The target is the ribonuclease P protein component from Chromatiaceae.

Target sequence: MFAEPKRTGKSGFVVLYRYNELEQPRLGLAISKKCARRAVDRNRLKRIVRESFRIHRERLPGVDIVVLCSHGATSHPNRRLFQALEQAWASIRNTACAAS

Starting nanobody, numbered sequentially like the target: EVQLQESGGGLVQAGGSLRLSCAASGSISSFYSSGWYRQAPGKQREVVAVIMNTGRTNYVDSVKGRFTISRDNAKNTVYLQMNSLKPEDTAVYYCNVRLRSEGLRREWGKGTLVTVSS

In silico complex, binder last:
């Protein structure tokens, strides 16, 4: 039986994740028009998520991640969006360490 | 700080066996995971085998049934038993650990060369 994905995130990001067995984190994006109507806004959010993941991936466990946005995500400044993602990555690490 | 020392690499004929060892300066029971990676000339480093602190193991498909990762907590050593070696297994093999108390920071060994002749 496959486990349901876990959830974390704040400030307009929803981060779904599921641990994998090969110690390689992988990122997917599902930034929809419902949360970011303009393409420039979706591209901005995607760039922020990809950059945050690139910076922090070496400290992530083996995890398959999908990042979604929710209403209000585009209204936050870049700094707040990066901080929210850092907290999500930390939550994923902490959960992995606790389950060990 | 954790230091890793690999040993057991060398030249072996196809069909042969080698056992790699990775001695850690810290307690391996405190690691989140330990593993073996390899890098062949002109290729990216790839995972070969991982053992979790729970004892659970996993392998890349190309080595399943031929390689076995294990550990000895009393000796703070992680092993890779490599059987039925093939020329395509030729690579530098690296030991890697993930440090639980340091936010899963990776530590790498210096690598040991394995050459499999046809």
């Amino acid at each position: 039986m496959f486990a349901e994905p876990k959830r974390t995130g704040k400030s307009g990001f929803v981060v779904l994740y599921r641990y994998n067995e090969l110690e390689q984190p992988r990122l997917g994006l599902a930034i929809s028009k419902k949360c970011a109507r303009r393409a420039v806004d979706r591209n901005r959010l995607k760039r922020i998520v990809r950059e945050s993941f690139r910076i922090h991936r070496e400290r992530l466990p083996g995890v398959d991640i999908v990042v979604l946005c929710s209403h209000g995500a585009t209204s936050h400044p870049n700094r707040r969006l990066f901080q929210a993602l850092e907290q999500a990555w930390a939550s994923i690490r902490n959960t992995a360490c606790a389950a060990s | 700080e954790v230091q890793l020392q690999e040993s057991g690499g060398g030249l072996v004929q196809a069909g042969g066996s080698l056992r790699l060892s990775c001695a850690a300066s810290g307690s391996i029971s405190s690691f989140y995971s330990s593993g073996w990676y390899r890098q062949a000339p002109g290729k990216q480093r790839e995972v070969v085998a991982v053992i979790m602190n729970t004892g659970r193991t996993n392998y890349v498909d190309s080595v399943k049934g031929r390689f076995t990762i294990s550990r000895d907590n009393a000796k703070n050593t992680v092993y890779l038993q490599m059987n039925s070696l093939k020329p395509e297994d030729t690579a530098v093999y690296y030991c890697n650990v993930r440090l639980r108390s340091e936010g899963l920071r990776r530590e790498w060994g210096k690598g040991t060369l394995v050459t499999v002749s046809s």

All structures and binding effects here come from computation, not measurement.

Round 1 mutates the binder's CDR3: R to A at position 100 and G to P at position 103. R100 rests on target C97 and hydrogen-bonds to S100, while G103 grazes target R59 and R93. How should this variant rank against the starting design?

Prediction: Below it, with no reliable placement on the target. Alanine cannot make the side-chain hydrogen bond, and proline may constrain the loop.

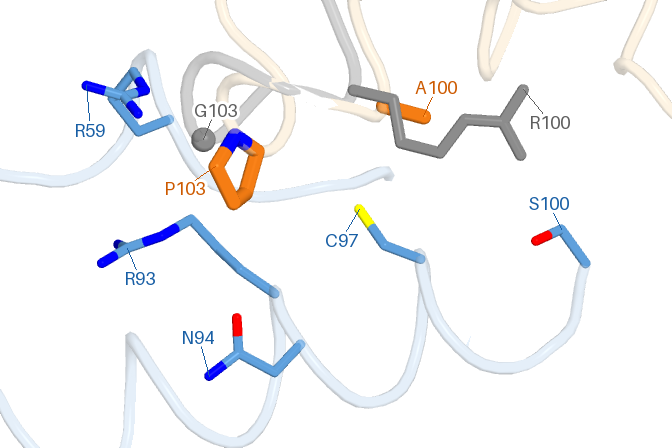
R to A at position 100 and G to P at position 103 near target R59, R93, C97 and S100, with old side chains gray, new ones orange and target residues blue. Dashes in these pictures mark polar contacts in a single prediction; the description keeps to bonds found in a majority of the models.

Round 2 tries N to S at position 53 in CDR2 and R to Y at position 98 in CDR3. N53 brushes target S100; R98 forms a salt bridge with target E23 and hydrogen-bonds to the E58 and L60 backbone. What does this do to binding?

Prediction: It impairs binding, and the pose becomes uncertain. A rigid ring may fit poorly against that backbone.

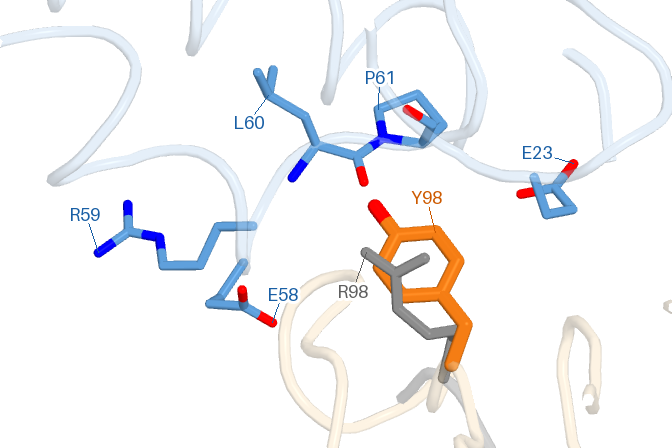
R to Y at position 98, with target E23, E58 and L60.

Round 3 makes Y to H at position 32 in CDR1 and E to Q at position 102 in CDR3. Y32 lies against target E23, P61, A96 and S100; E102 makes a backbone hydrogen bond with target R59. Would this disrupt binding?

Prediction: Yes, binding weakens and no dependable pose emerges. Histidine offers less packing surface, and glutamine removes a negative charge near an arginine; either could matter.

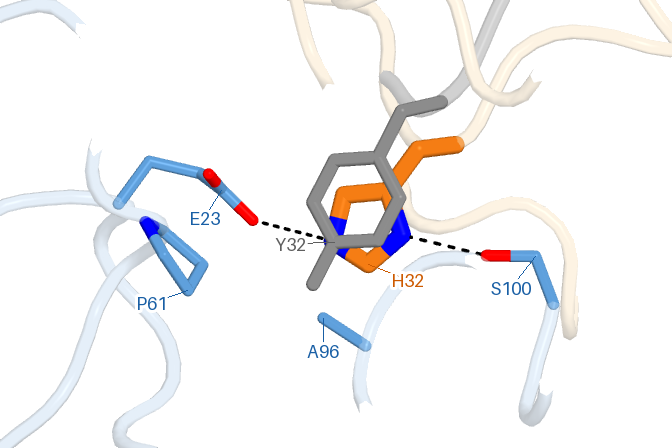
Y to H at position 32, with target E23, P61, A96 and S100.

Round 4 pairs S to Q at position 33 in CDR1 with R to F at position 100. S33 hardly reaches target E23, while R100 holds target C97 and S100. Where should it rank?

Prediction: Below the working design, still the starting sequence, and without a trustworthy pose. As in round 1, losing R100's polar tip is a plausible cause.

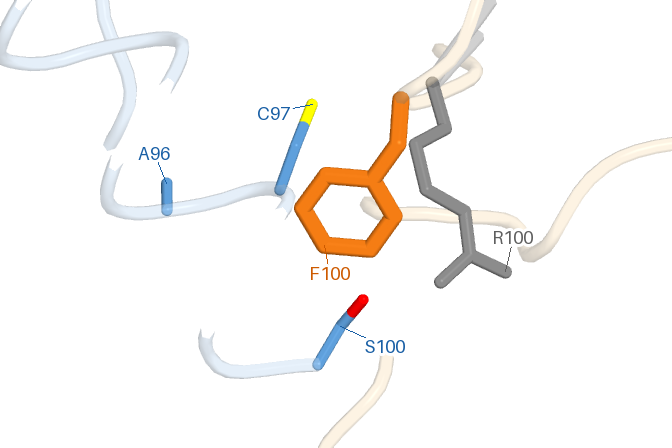
R to F at position 100, with target A96, C97 and S100.

Round 5 changes CDR2: N to Q at position 53 and Y to T at position 59. The old residues only skim target S100 and L22, respectively. How does binding respond?

Prediction: It is about unchanged, and the working design stays. The replacements touch just as lightly, suggesting that these positions are peripheral.

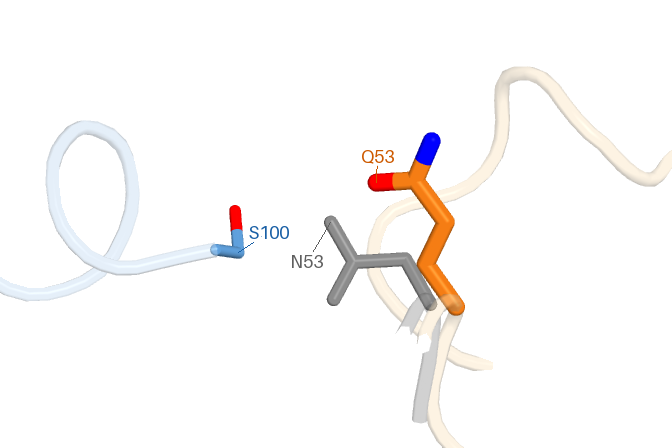
N to Q at position 53, with target S100.

Round 6 tries R to A at position 98 and G to E at position 103. R98 engages target E23, E58 and L60; G103 grazes target R59 and R93. Would binding suffer?

Prediction: No, it looks undisturbed, though neither mutation is kept. A98 makes no lasting contact, but E103 gains a salt bridge and backbone hydrogen bond with target R59, perhaps compensating.

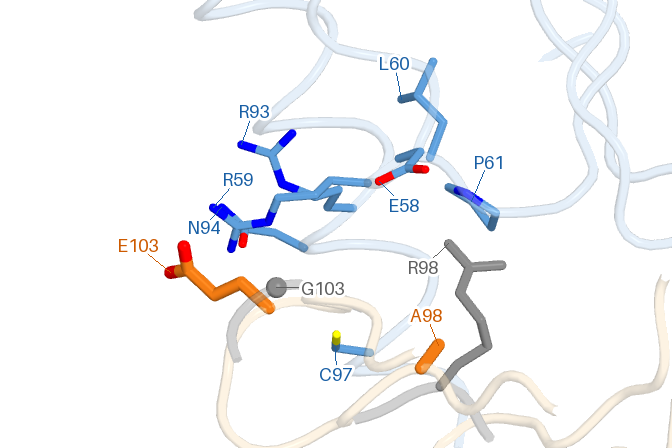
R to A at position 98 and G to E at position 103, with target E58, R59 and L60.

Round 7 starts from those same contacts, with R to Q at position 98 and G to R at position 103. How should it rank?

Prediction: Above the working design, so both mutations carry forward. Q98 keeps the hydrogen bond to the target's L60 backbone, and binder R106 trades its salt bridge with target E58 for packing and a backbone hydrogen bond. R103 sits near the like-charged target R59, so the contacts do not readily explain the gain.

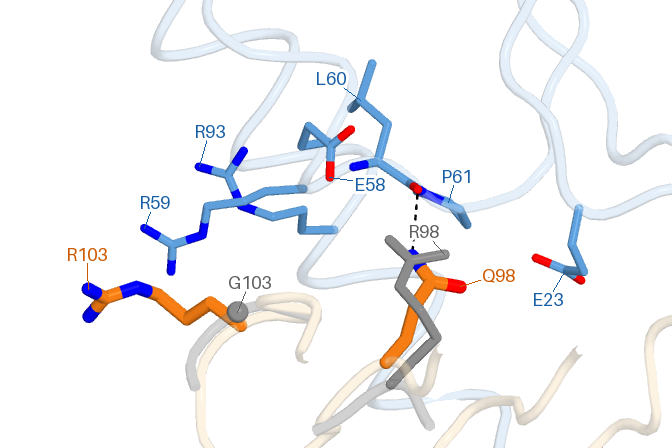
R to Q at position 98 and G to R at position 103, with target E23, R59 and L60.

Round 8 makes Y to W at position 32 and R to G at position 105 in CDR3. Y32 rests on target P61 and A96; R105 scarcely meets target R59. What happens to binding?

Prediction: It is severely impaired, with no settled pose. Tryptophan may be too bulky, or glycine may loosen the loop.

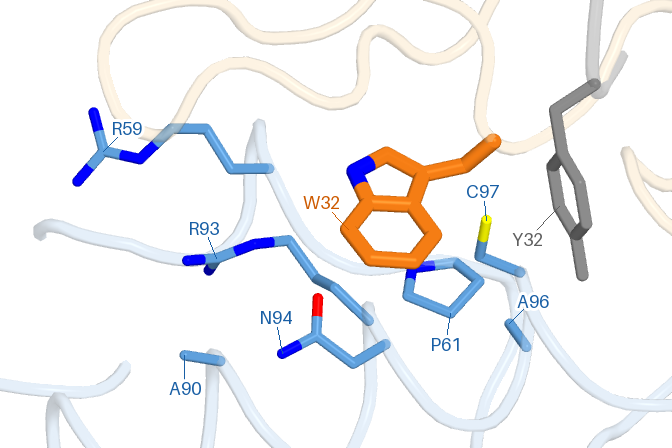
Y to W at position 32, with target P61, R93 and A96.

Round 9 combines R to T at position 56 in CDR2 with L to M at position 104 in CDR3. R56 now only brushes target E21 and E23; L104 packs against target P61 and C97. Would this disrupt binding?

Prediction: No, it enhances binding, and both mutations join the working design. T56 has no lasting contact, while M104 reaches target P61, R93, A96 and C97. Flexible methionine may fill this largely nonpolar patch better. Binder V50 also gains packing on target L22.

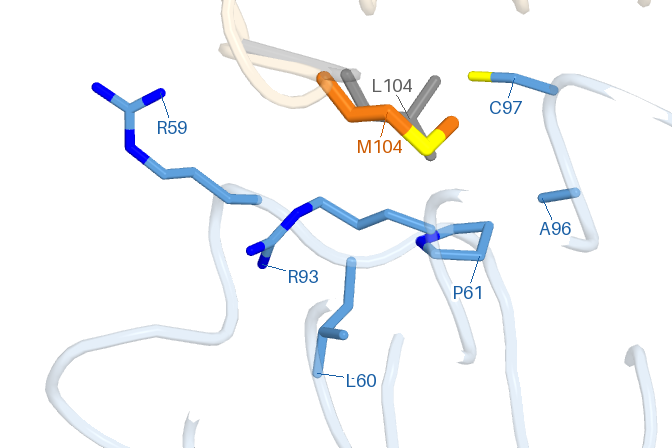
L to M at position 104, with target P61, R93, A96 and C97.

Round 10 tries N to L at position 58 in CDR2 and E to D at position 102. N58 lies on target E21 and hydrogen-bonds to its backbone; E102 has its backbone bond with target R59. Where should it rank?

Prediction: Far below the working design, with an uncertain pose. Leucine's side chain cannot hydrogen-bond, and the shorter aspartate may alter the loop.

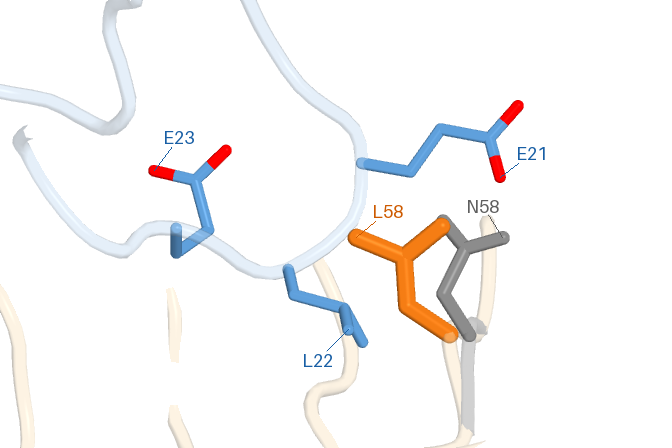
N to L at position 58, laid onto the earlier pose, with target E21, L22 and E23.

Round 11 makes Q to R at position 98 and M to L at position 104. Q98 bonds to the target's L60 backbone, and M104 covers target P61, R93, A96 and C97. What is the effect on binding?

Prediction: It is greatly impaired. R98 regains the salt bridge with target E23, but L104 misses target A96, and binder V47 and V50 lose target L22. The salt bridge apparently cannot offset the poorer packing.

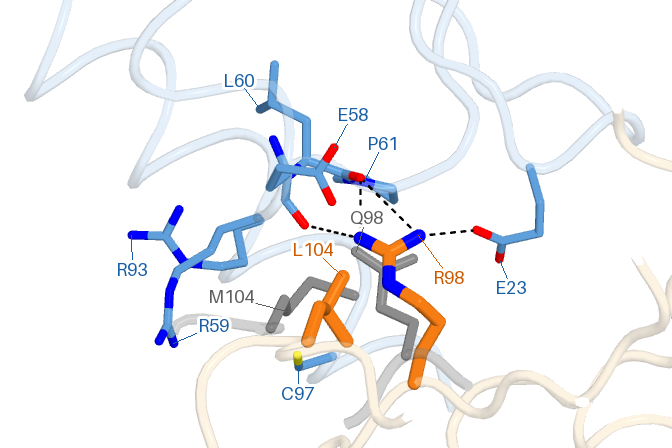
Q to R at position 98 and M to L at position 104, with target E23, L60 and P61.

Round 12 pairs M to W at position 104 with R to K at position 106 in CDR3. M104 fills the patch around target P61; R106 packs on target E58 and hydrogen-bonds to the backbone of E23, E58 and L60. Would binding suffer?

Prediction: Yes, badly, and no reliable pose remains. Tryptophan may overfill the patch, and lysine is unlikely to span all three backbone sites.

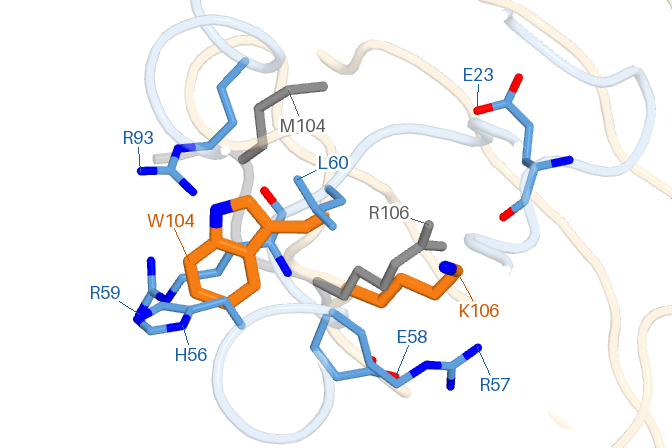
M to W at position 104 and R to K at position 106, laid onto the earlier pose, with target E23, E58 and L60.

Round 13 tries E to D at position 102 and R to M at position 106. E102 bonds with target R59, and R106 with target E23, E58 and L60. How should it rank?

Prediction: Far below the working design, with no dependable placement. Methionine lacks arginine's hydrogen-bond donors, though aspartate, also present in round 10, may share responsibility.

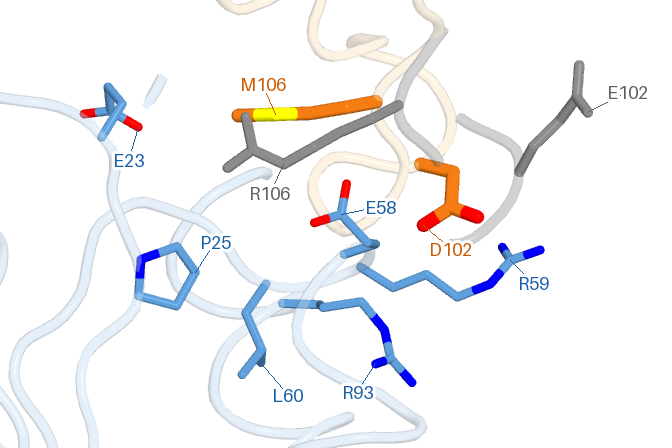
E to D at position 102 and R to M at position 106, laid onto the earlier pose, with target E23, E58, R59 and L60.

Round 14 makes M to F at position 104 and R to Y at position 106, replacing the residues on the target's P61 patch and its E23, E58 and L60 backbone. What does this do to binding?

Prediction: It impairs it sharply, leaving the pose unresolved. Rigid rings probably suit these sites less well than long, flexible chains.

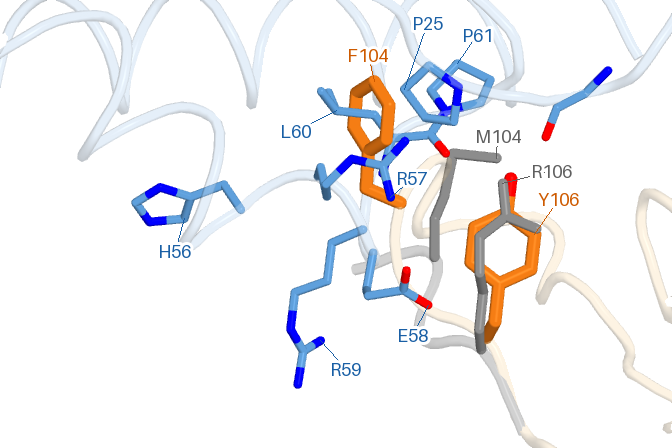
M to F at position 104 and R to Y at position 106, laid onto the earlier pose, with target E58, L60 and P61.

Round 15 combines Y to F at position 32 with Q to N at position 98. Y32 contacts target P61, A96 and S100; Q98 bonds to the target's L60 backbone. Would this disrupt binding?

Prediction: Yes, severely, with no trustworthy pose. Tyrosine's hydroxyl may matter. Asparagine may fall short of target L60, although round 6 tolerates a shorter residue here in another setting.

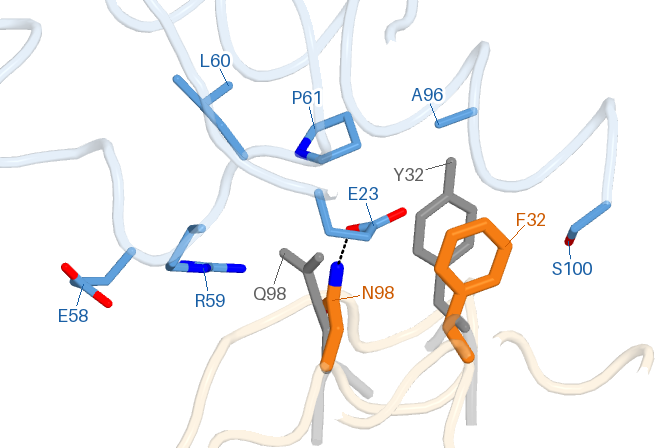
Y to F at position 32 and Q to N at position 98, with target L60, P61, A96 and S100.

Round 16 tries M to R at position 52 in CDR2 and R to Y at position 106. M52 leans on target E23; R106 holds the target's E23, E58 and L60 backbone. Where should it rank?

Prediction: Far below the working design, without a settled pose. Every variant lacking R106 fares poorly, which points to its lost hydrogen bonds and leaves R52's effect unclear.

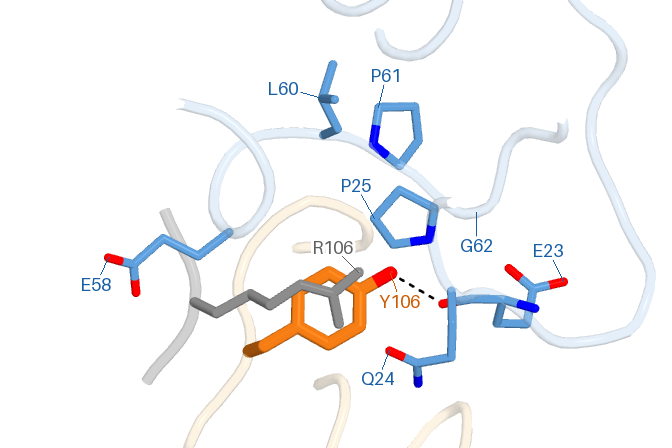
R to Y at position 106, with target E23, E58 and L60.

Round 17 makes N to I at position 58 and R to L at position 103. N58 bonds to the target's E21 backbone; R103 packs on target R93, close to both its positive charge and that of R59. How does binding respond?

Prediction: It is greatly impaired. L103 still meets target R93, and I58 packs on target E21 and E23, but the hydrogen bond disappears and binder V47 and V50 lose target L22. Those losses seem to outweigh any relief from repulsion.

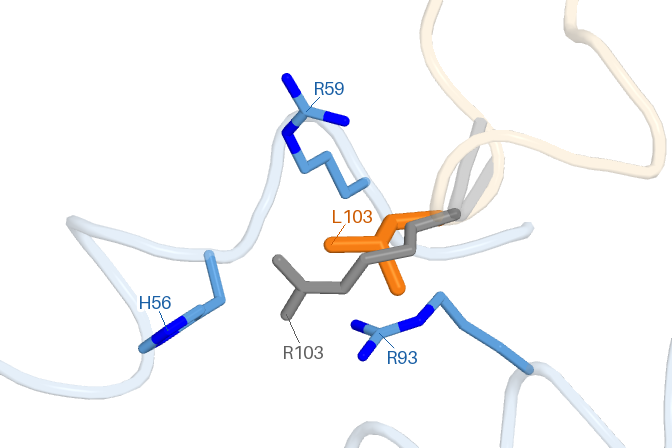
R to L at position 103, with target R59 and R93.

Round 18 pairs N to I at position 58 with M to F at position 104. N58 holds target E21, and M104 the patch around target P61. Would binding suffer?

Prediction: Yes, heavily. The nanobody adopts a different pose, with I58 on target Q87, A90 and S91, and F104 on target E58 and R59. Losing two anchors probably unseats it.

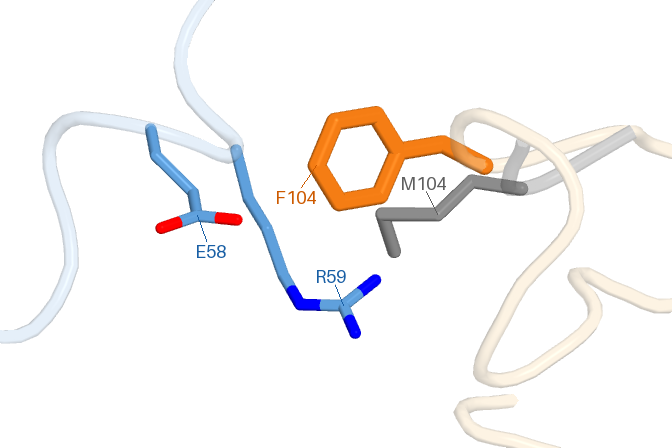
M to F at position 104, with the old binder laid onto the variant's pose, beside target E58 and R59.

Round 19 changes CDR2: M to K at position 52 and T to S at position 54. M52 rests on target E23; T54 has no lasting contact. How should it rank?

Prediction: Above the working design, and both mutations are kept. K52 preserves the packing and adds a salt bridge with target E23, while binder R106 regains one with target E58. Charge pairing is the likely reason, since S54 stays clear of the target.

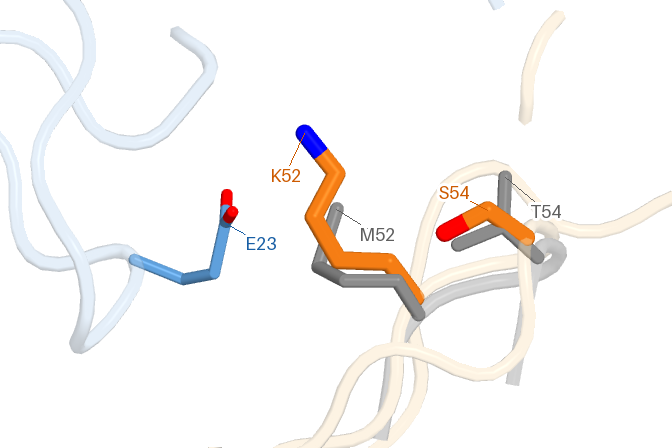
M to K at position 52 and T to S at position 54, with target E23.

This is the best design overall, carrying the mutations of rounds 7, 9 and 19. It has a confidently modelled interface and is predicted to bind far better than the start.

Final sequence: EVQLQESGGGLVQAGGSLRLSCAASGSISSFYSSGWYRQAPGKQREVVAVIKNSGTTNYVDSVKGRFTISRDNAKNTVYLQMNSLKPEDTAVYYCNVQLRSERMRREWGKGTLVTVSS

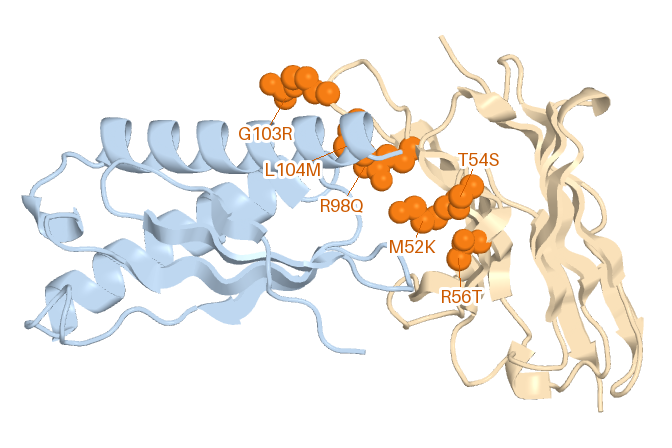
The whole final complex, with the target pale blue, the binder pale orange and side chains that differ from the start as orange spheres.

What does this target want from a binder?

Mutations come in pairs, so individual roles are inferred. The predictions favor hydrogen-bond donors facing exposed target backbone: binder R106 for E23, E58 and L60, Q98 for L60, N58 for E21, and R100 for C97. They favor flexible methionine at position 104 and tyrosine at position 32 against target P61 and A96, and lysine at position 52 opposite target E23. Binder V47 and V50 cover target L22, Y37 bonds to target Q24, and E102 is best retained beside target R59.

The predictions discourage aromatic rings at positions 98, 100, 104 and 106, nonpolar residues at position 58, and even conservative swaps of Y32 or R106. Charge alone is a poor guide: the favored design gives up the salt bridge at position 98 and places R103 beside two target arginines.